# A nanobody against a Vibrio HPt domain-containing protein

The surface covered by this nanobody lay on the helices of an HPt domain-containing protein from Vibrio. One helical stretch set aliphatic side chains among glutamates, and a second contributed a mixture of small and hydrophobic residues.

Target sequence: MIDFSPFFKELDNNSESIQLVLEAFLEEYRDCQRTINQLYKEQNWPQLFMLAHSLKGILTSFGETEVSALLTNIETQSRVNGPVNEVDINEICQLMPLVEFQVKRELDKSIDSPEQCE

Starting nanobody sequence: QVKLEESGGGSVQAGGSLRLSCAASGHIDSILLVGWFRQVPGKEREGVARIFLGHGRLWYADSVRDRFTISQDNAKNTVYLQMNSLKLEDTAIYYCTLLQRSDWPLWGFQIVWGQGTQVTVSS

All complex structures were predicted, and the effect of each edit on binding was computed from them rather than measured. Residues are numbered sequentially along each chain, not by an antibody scheme. Each mutant was made from, and compared with, the best design up to that point, called the template.

## L to F at position 99

Changing L to F at position 99, in CDR3, made the nanobody less likely to bind, by the model. In the template, L99 rested against the target's L20 and V21. The mutant could not be placed reliably on the target, so its contacts were unknown. Since phenylalanine is also hydrophobic, the difficulty may have been fitting a larger, rigid ring against the helix.

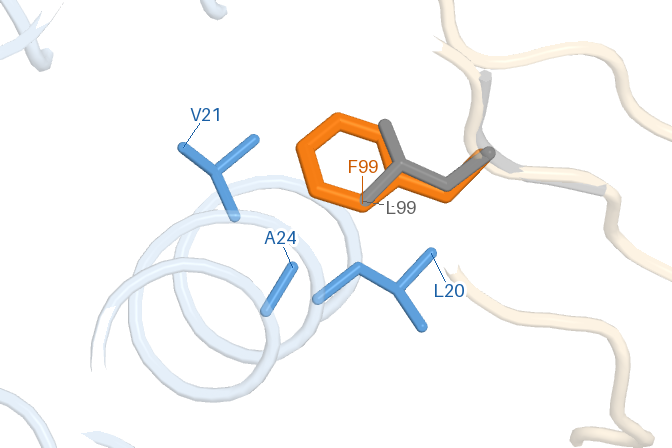
L to F at position 99, overlaid on the template's pose, with the old side chain in gray, the new one in orange and target residues L20, V21 and A24 in blue. Only one of the repeated predictions is pictured each time, with dashes for its possible hydrogen bonds; the text goes by what most predictions agree on, which may be fewer bonds.

## L to T at position 99

With L to T at position 99, the predicted likelihood of binding was about the same, and the template was retained. The shorter threonine only grazed the target's L20 and A24, and the nanobody shifted. Its L33, R101 and F109 gained packing against target E23, E28 and A24, respectively, while its W107 left target G57. These adjustments may have offset the loss of the leucine.

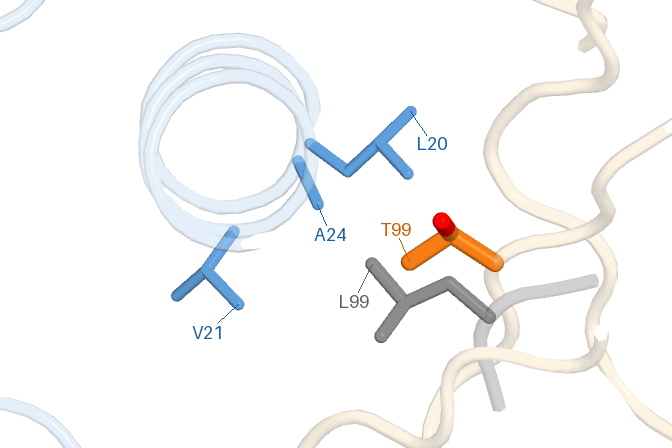
L to T at position 99, beside target L20, V21 and A24.

## L to Y at position 32, L to D at 33 and I to D at 111

A mutant combining L to Y at position 32, L to D at position 33 and I to D at position 111 was judged less likely to bind. The original residues, two in CDR1 and one in CDR3, had touched target A24, L20 and S17, respectively. No dependable pose emerged after the change. Adding carboxylates against an acidic, partly hydrophobic helix was plausibly costly, although no single edit could be blamed.

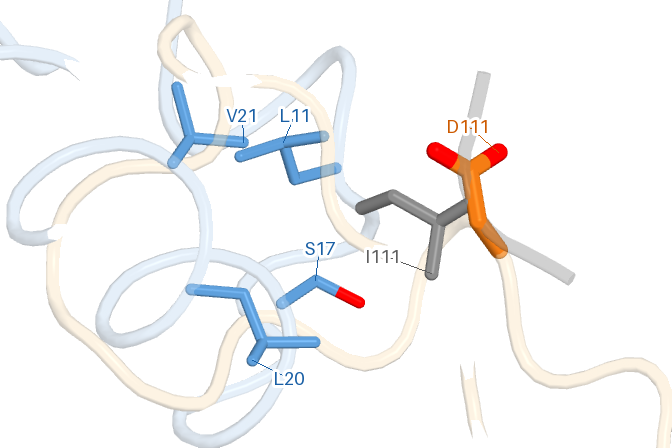
I to D at position 111, superimposed on the template's pose, with target L11, S17, L20 and V21.

## L to P at position 99

The model rated L to P at position 99 as less likely to bind. Where leucine had met target L20 and V21, proline gave no convincing arrangement of the complex. Smaller size alone seemed a poor explanation, given that threonine was tolerated. Proline also restricts the backbone and removes an amide hydrogen, which may have disturbed the base of CDR3.

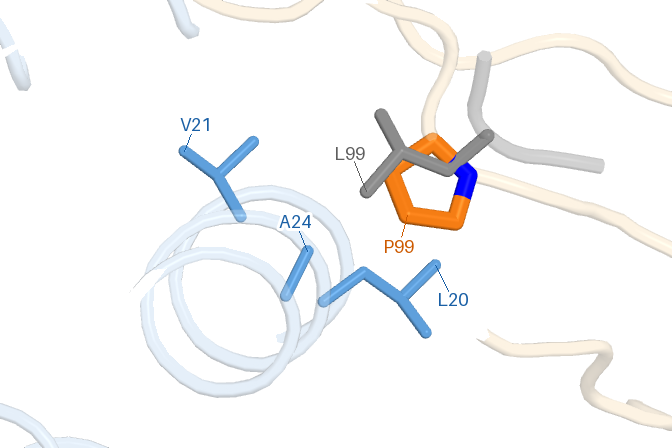
L to P at position 99, near target L20, V21 and A24.

## R to Y at position 50, T to S at 97 and L to Y at 99

Together, R to Y at position 50, T to S at position 97 and L to Y at position 99 lowered the predicted chance of binding. All three original side chains had contacted target L20, and the nanobody's R50 had formed a salt bridge with target E23. The mutant's position on the target was uncertain. Loss of the charge pair, thinner packing and another aromatic ring at position 99 could each have contributed.

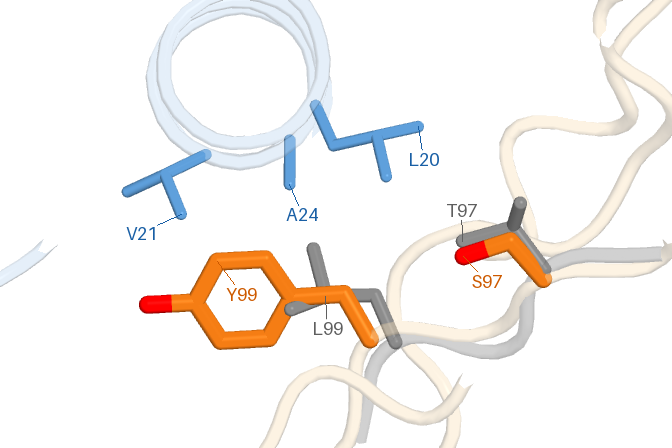
L to Y at position 99 and T to S at position 97, placed on the template's pose, with target L20, V21 and A24.

## I to M at position 111

Binding became less likely in the model after I to M at position 111. Isoleucine had lain against target S17, whereas the methionine mutant yielded no trustworthy pose. The edit preserved hydrophobicity, suggesting that the compact, branched shape of isoleucine mattered, either at the interface or in supporting CDR3.

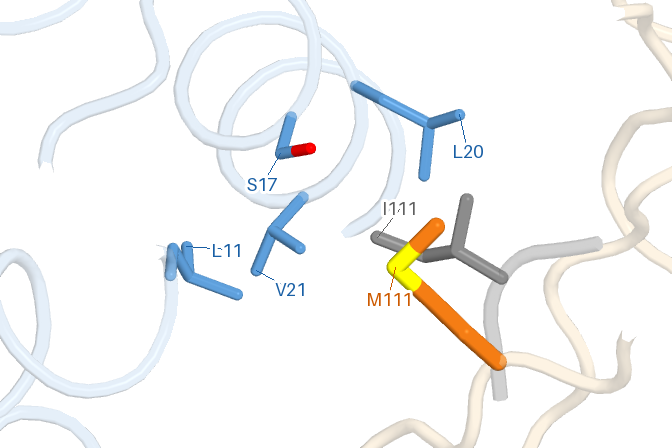
I to M at position 111, alongside target L11, S17, L20 and V21.

## F to I at position 52, R to S at 57 and I to P at 111

The combination of F to I at position 52, R to S at position 57 and I to P at position 111 was predicted to be less likely to bind. In the template, F52 had covered target E23 and E27, R57 had paired with the charge of E27, and I111 had met target S17. The new contacts could not be assigned. The edits removed a ring and a positive charge while constraining the backbone, and their effects could not be separated.

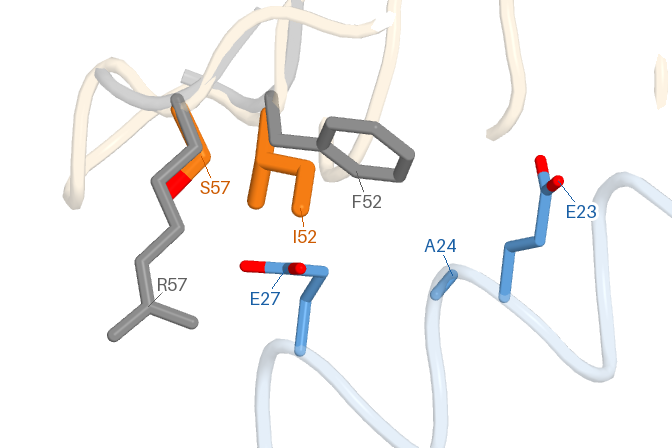
F to I at position 52 and R to S at position 57, overlaid on the template's pose, with target E23, A24 and E27.

## W to P at position 107

W to P at position 107 left the nanobody about as likely to bind, by the model, and the starting design remained the template. Tryptophan had contacted target S54, G57 and I58, while proline contacted H53, S54 and G57. Elsewhere, the nanobody's I111 reached target V21 and its L32 lost target A24. A large ring was apparently dispensable at this point in CDR3.

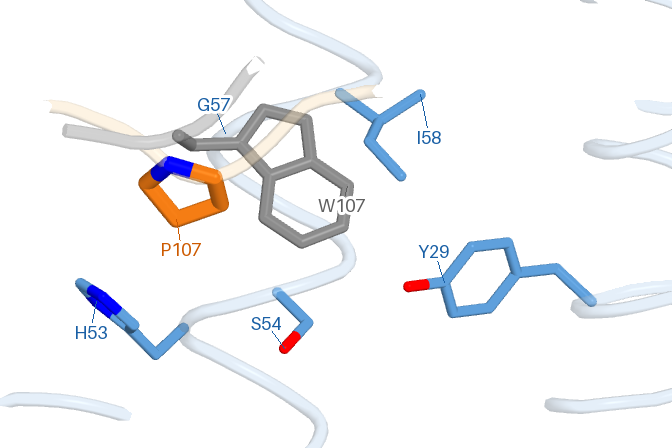
W to P at position 107, with target Y29, H53, S54, G57 and I58.

## F to Y at position 52, H to S at 55 and F to W at 109

A mutant carrying F to Y at position 52, H to S at position 55 and F to W at position 109 was more likely to bind, by the model, and became the template. The ring at position 52 now lay against target A24 and E27 instead of E23 and E27. The nanobody's H55 had hydrogen-bonded to the backbone of target E27, and S55 both hydrogen-bonded to that residue and nestled against it.

In CDR3, W109 kept the phenylalanine's contacts with target V21 and I58. Its larger ring may have better filled the space between these helical stretches, but this comparison alone could not apportion the gain.

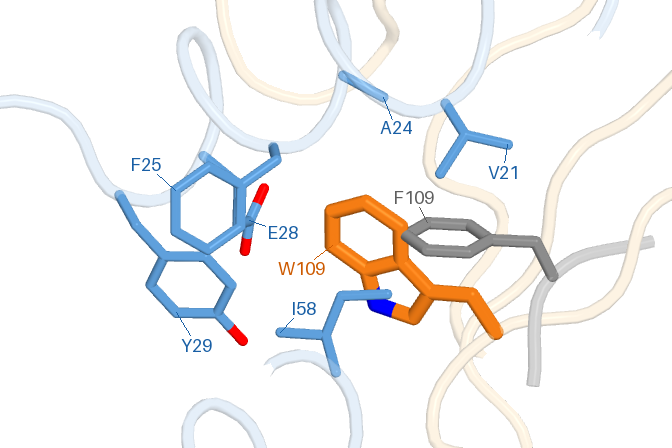
F to W at position 109, among target V21, A24, F25, E28, Y29 and I58.

## R to W at position 101

R to W at position 101 raised the modelled likelihood of binding and was carried forward. In the starting design, R101 had made a salt bridge with target E28 and a hydrogen bond to Y29, but in the current template it merely leaned on target S54. Tryptophan spread over target G57, I58 and S61, where the small glycine and serine probably let a flat ring approach the helix closely. The nanobody also gained a hydrogen bond from D103 to target H53 and a contact between W107 and target T60.

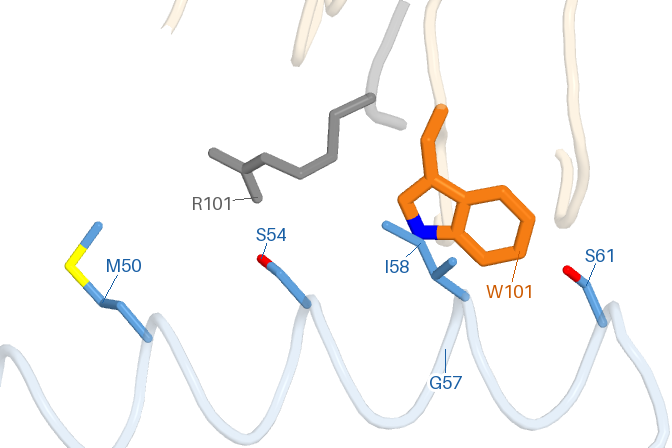
R to W at position 101, with target M50, S54, G57, I58 and S61.

## Y to F at position 52, G to S at 54 and W to Y at 101

The model found binding less likely with Y to F at position 52, G to S at position 54 and W to Y at position 101, so the template stood. In CDR2, F52 still met target A24 and E27, and the new serine kept a backbone hydrogen bond to target E28 while adding another bond to it.

The visible losses were in CDR3. Y101 no longer reached target I58, D103 lost its bond to target H53, and W107 parted from target T60 and S61. This pattern pointed toward the smaller ring at position 101, though that edit was not tested alone.

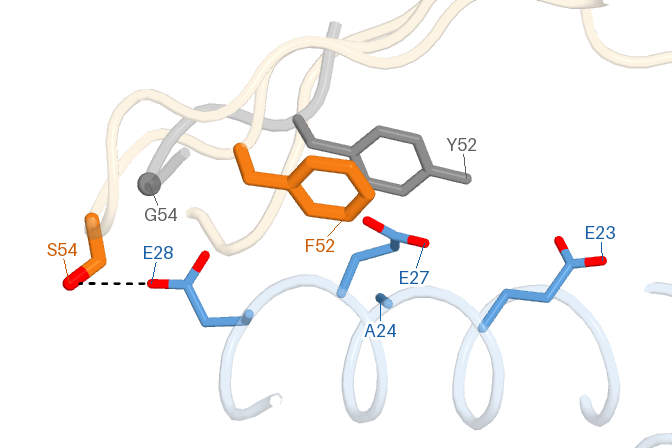
Y to F at position 52 and G to S at position 54, beside target E23, A24, E27 and E28.

## Y to N at position 52

Y to N at position 52 made predicted binding far less likely. Tyrosine had rested on target A24 and E27, and with asparagine the model found no reliable placement for the nanobody. Both phenylalanine and tyrosine had supported packing here, so the probable cause was loss of the broad aromatic face, which a short polar amide could not replace.

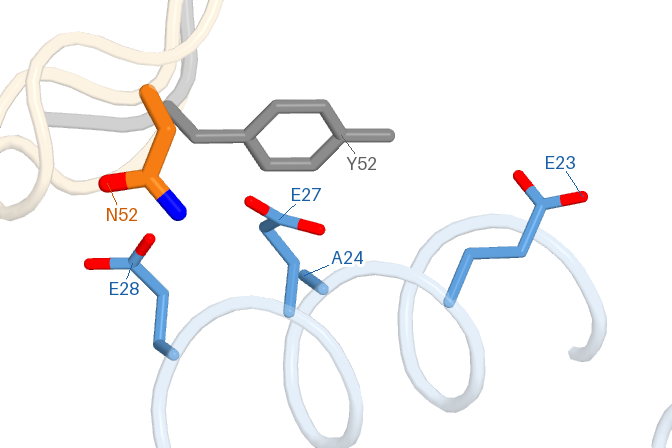
Y to N at position 52, superimposed on the template's pose, with target E23, A24, E27 and E28.

## W to G at position 104

After W to G at position 104, the nanobody was more likely to bind, by the model, and this mutant became the template. Neither residue touched the target consistently, and the only contact change was that the nanobody's W107 left target T60. The contacts therefore did not explain the gain. Glycine may have let CDR3 bend more comfortably.

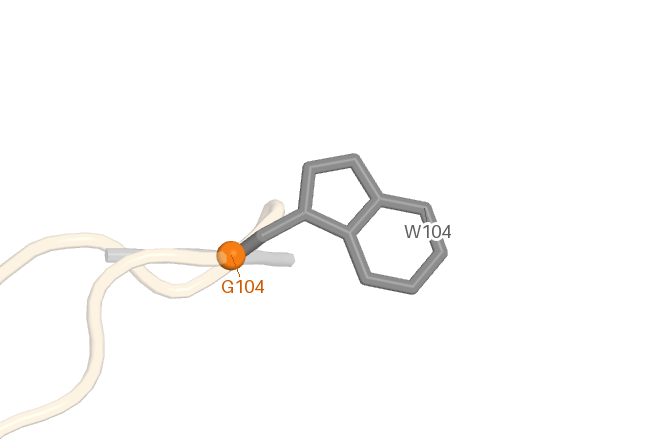
W to G at position 104, with no target residue near enough to be shown.

## D to E at position 103

The edit D to E at position 103 reduced the computed chance of binding and was not kept. Aspartate had both touched target H53 and hydrogen-bonded to it, whereas glutamate stayed in contact without the bond. With the charge unchanged, the extra methylene presumably carried the carboxylate out of position.

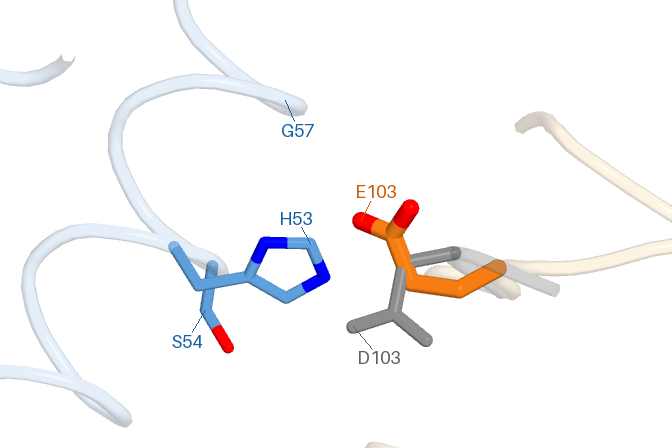
D to E at position 103, near target H53, S54 and G57.

## W to F at position 109

Reverting W to F at position 109 gave a mutant less likely to bind, by the model. Tryptophan had packed against target V21, I58 and F62 and hydrogen-bonded to S61. Phenylalanine kept these neighbors, added target F7 and made a backbone hydrogen bond to E10, but lost the bond to S61. The nanobody's W101 exchanged its packing on target S61 for a hydrogen bond, and its L99 lost target L20. The indole's combination of size and a hydrogen-bond donor appeared to be worth more than the new contacts.

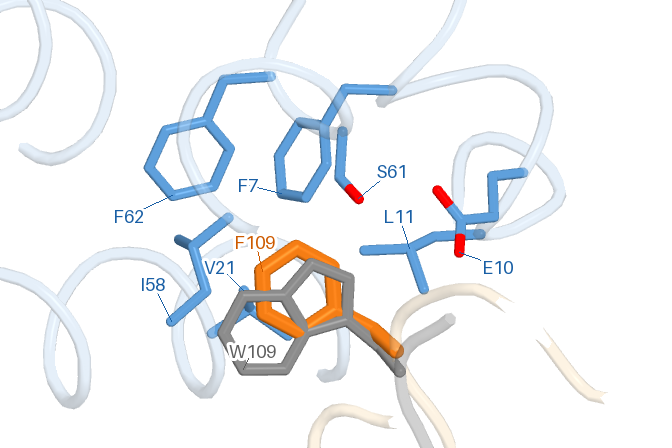
W to F at position 109, with target F7, E10, L11, V21, I58, S61 and F62.

## The final design and what the target favored

The best design carried F to Y at position 52, H to S at position 55, R to W at position 101, W to G at position 104 and F to W at position 109. By the model, it was far more likely to bind than the starting nanobody, although confidence in its predicted interface was moderate.

Final nanobody sequence: QVKLEESGGGSVQAGGSLRLSCAASGHIDSILLVGWFRQVPGKEREGVARIYLGSGRLWYADSVRDRFTISQDNAKNTVYLQMNSLKLEDTAIYYCTLLQWSDGPLWGWQIVWGQGTQVTVSS

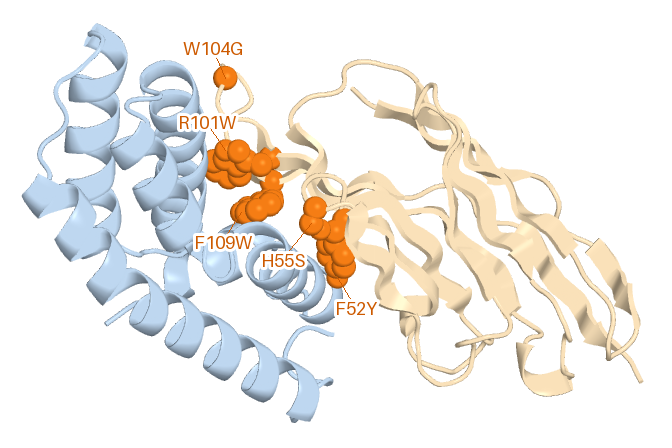
The final complex, with the target in pale blue, the nanobody in pale orange and the side chains that differ from the start as orange spheres.

Along the acidic helix, the predictions favored hydrophobic packing bordered by positive and polar groups. The nanobody's L32, L33 and L99 covered target L20, V21 and A24, while an aromatic ring at position 52 lay over target A24 and E27. Its R45, R50 and R57 formed salt bridges with target E16, E23 and E27, respectively, and its G54 and S55 ended up hydrogen-bonded to target E28.

Toward the second helical stretch, the predictions favored tryptophans at positions 101 and 109 around target I58 and S61, with aspartate at position 103 to meet target H53. Glycine was preferred to tryptophan at position 104, and position 107 tolerated proline.

The single edits argued against phenylalanine or proline at position 99, asparagine at 52, and even the conservative choices of glutamate at 103, phenylalanine at 109 and methionine at 111. The combined edits suggested, less certainly, that a binder should avoid adding acids or giving up arginines opposite the glutamate-rich helix.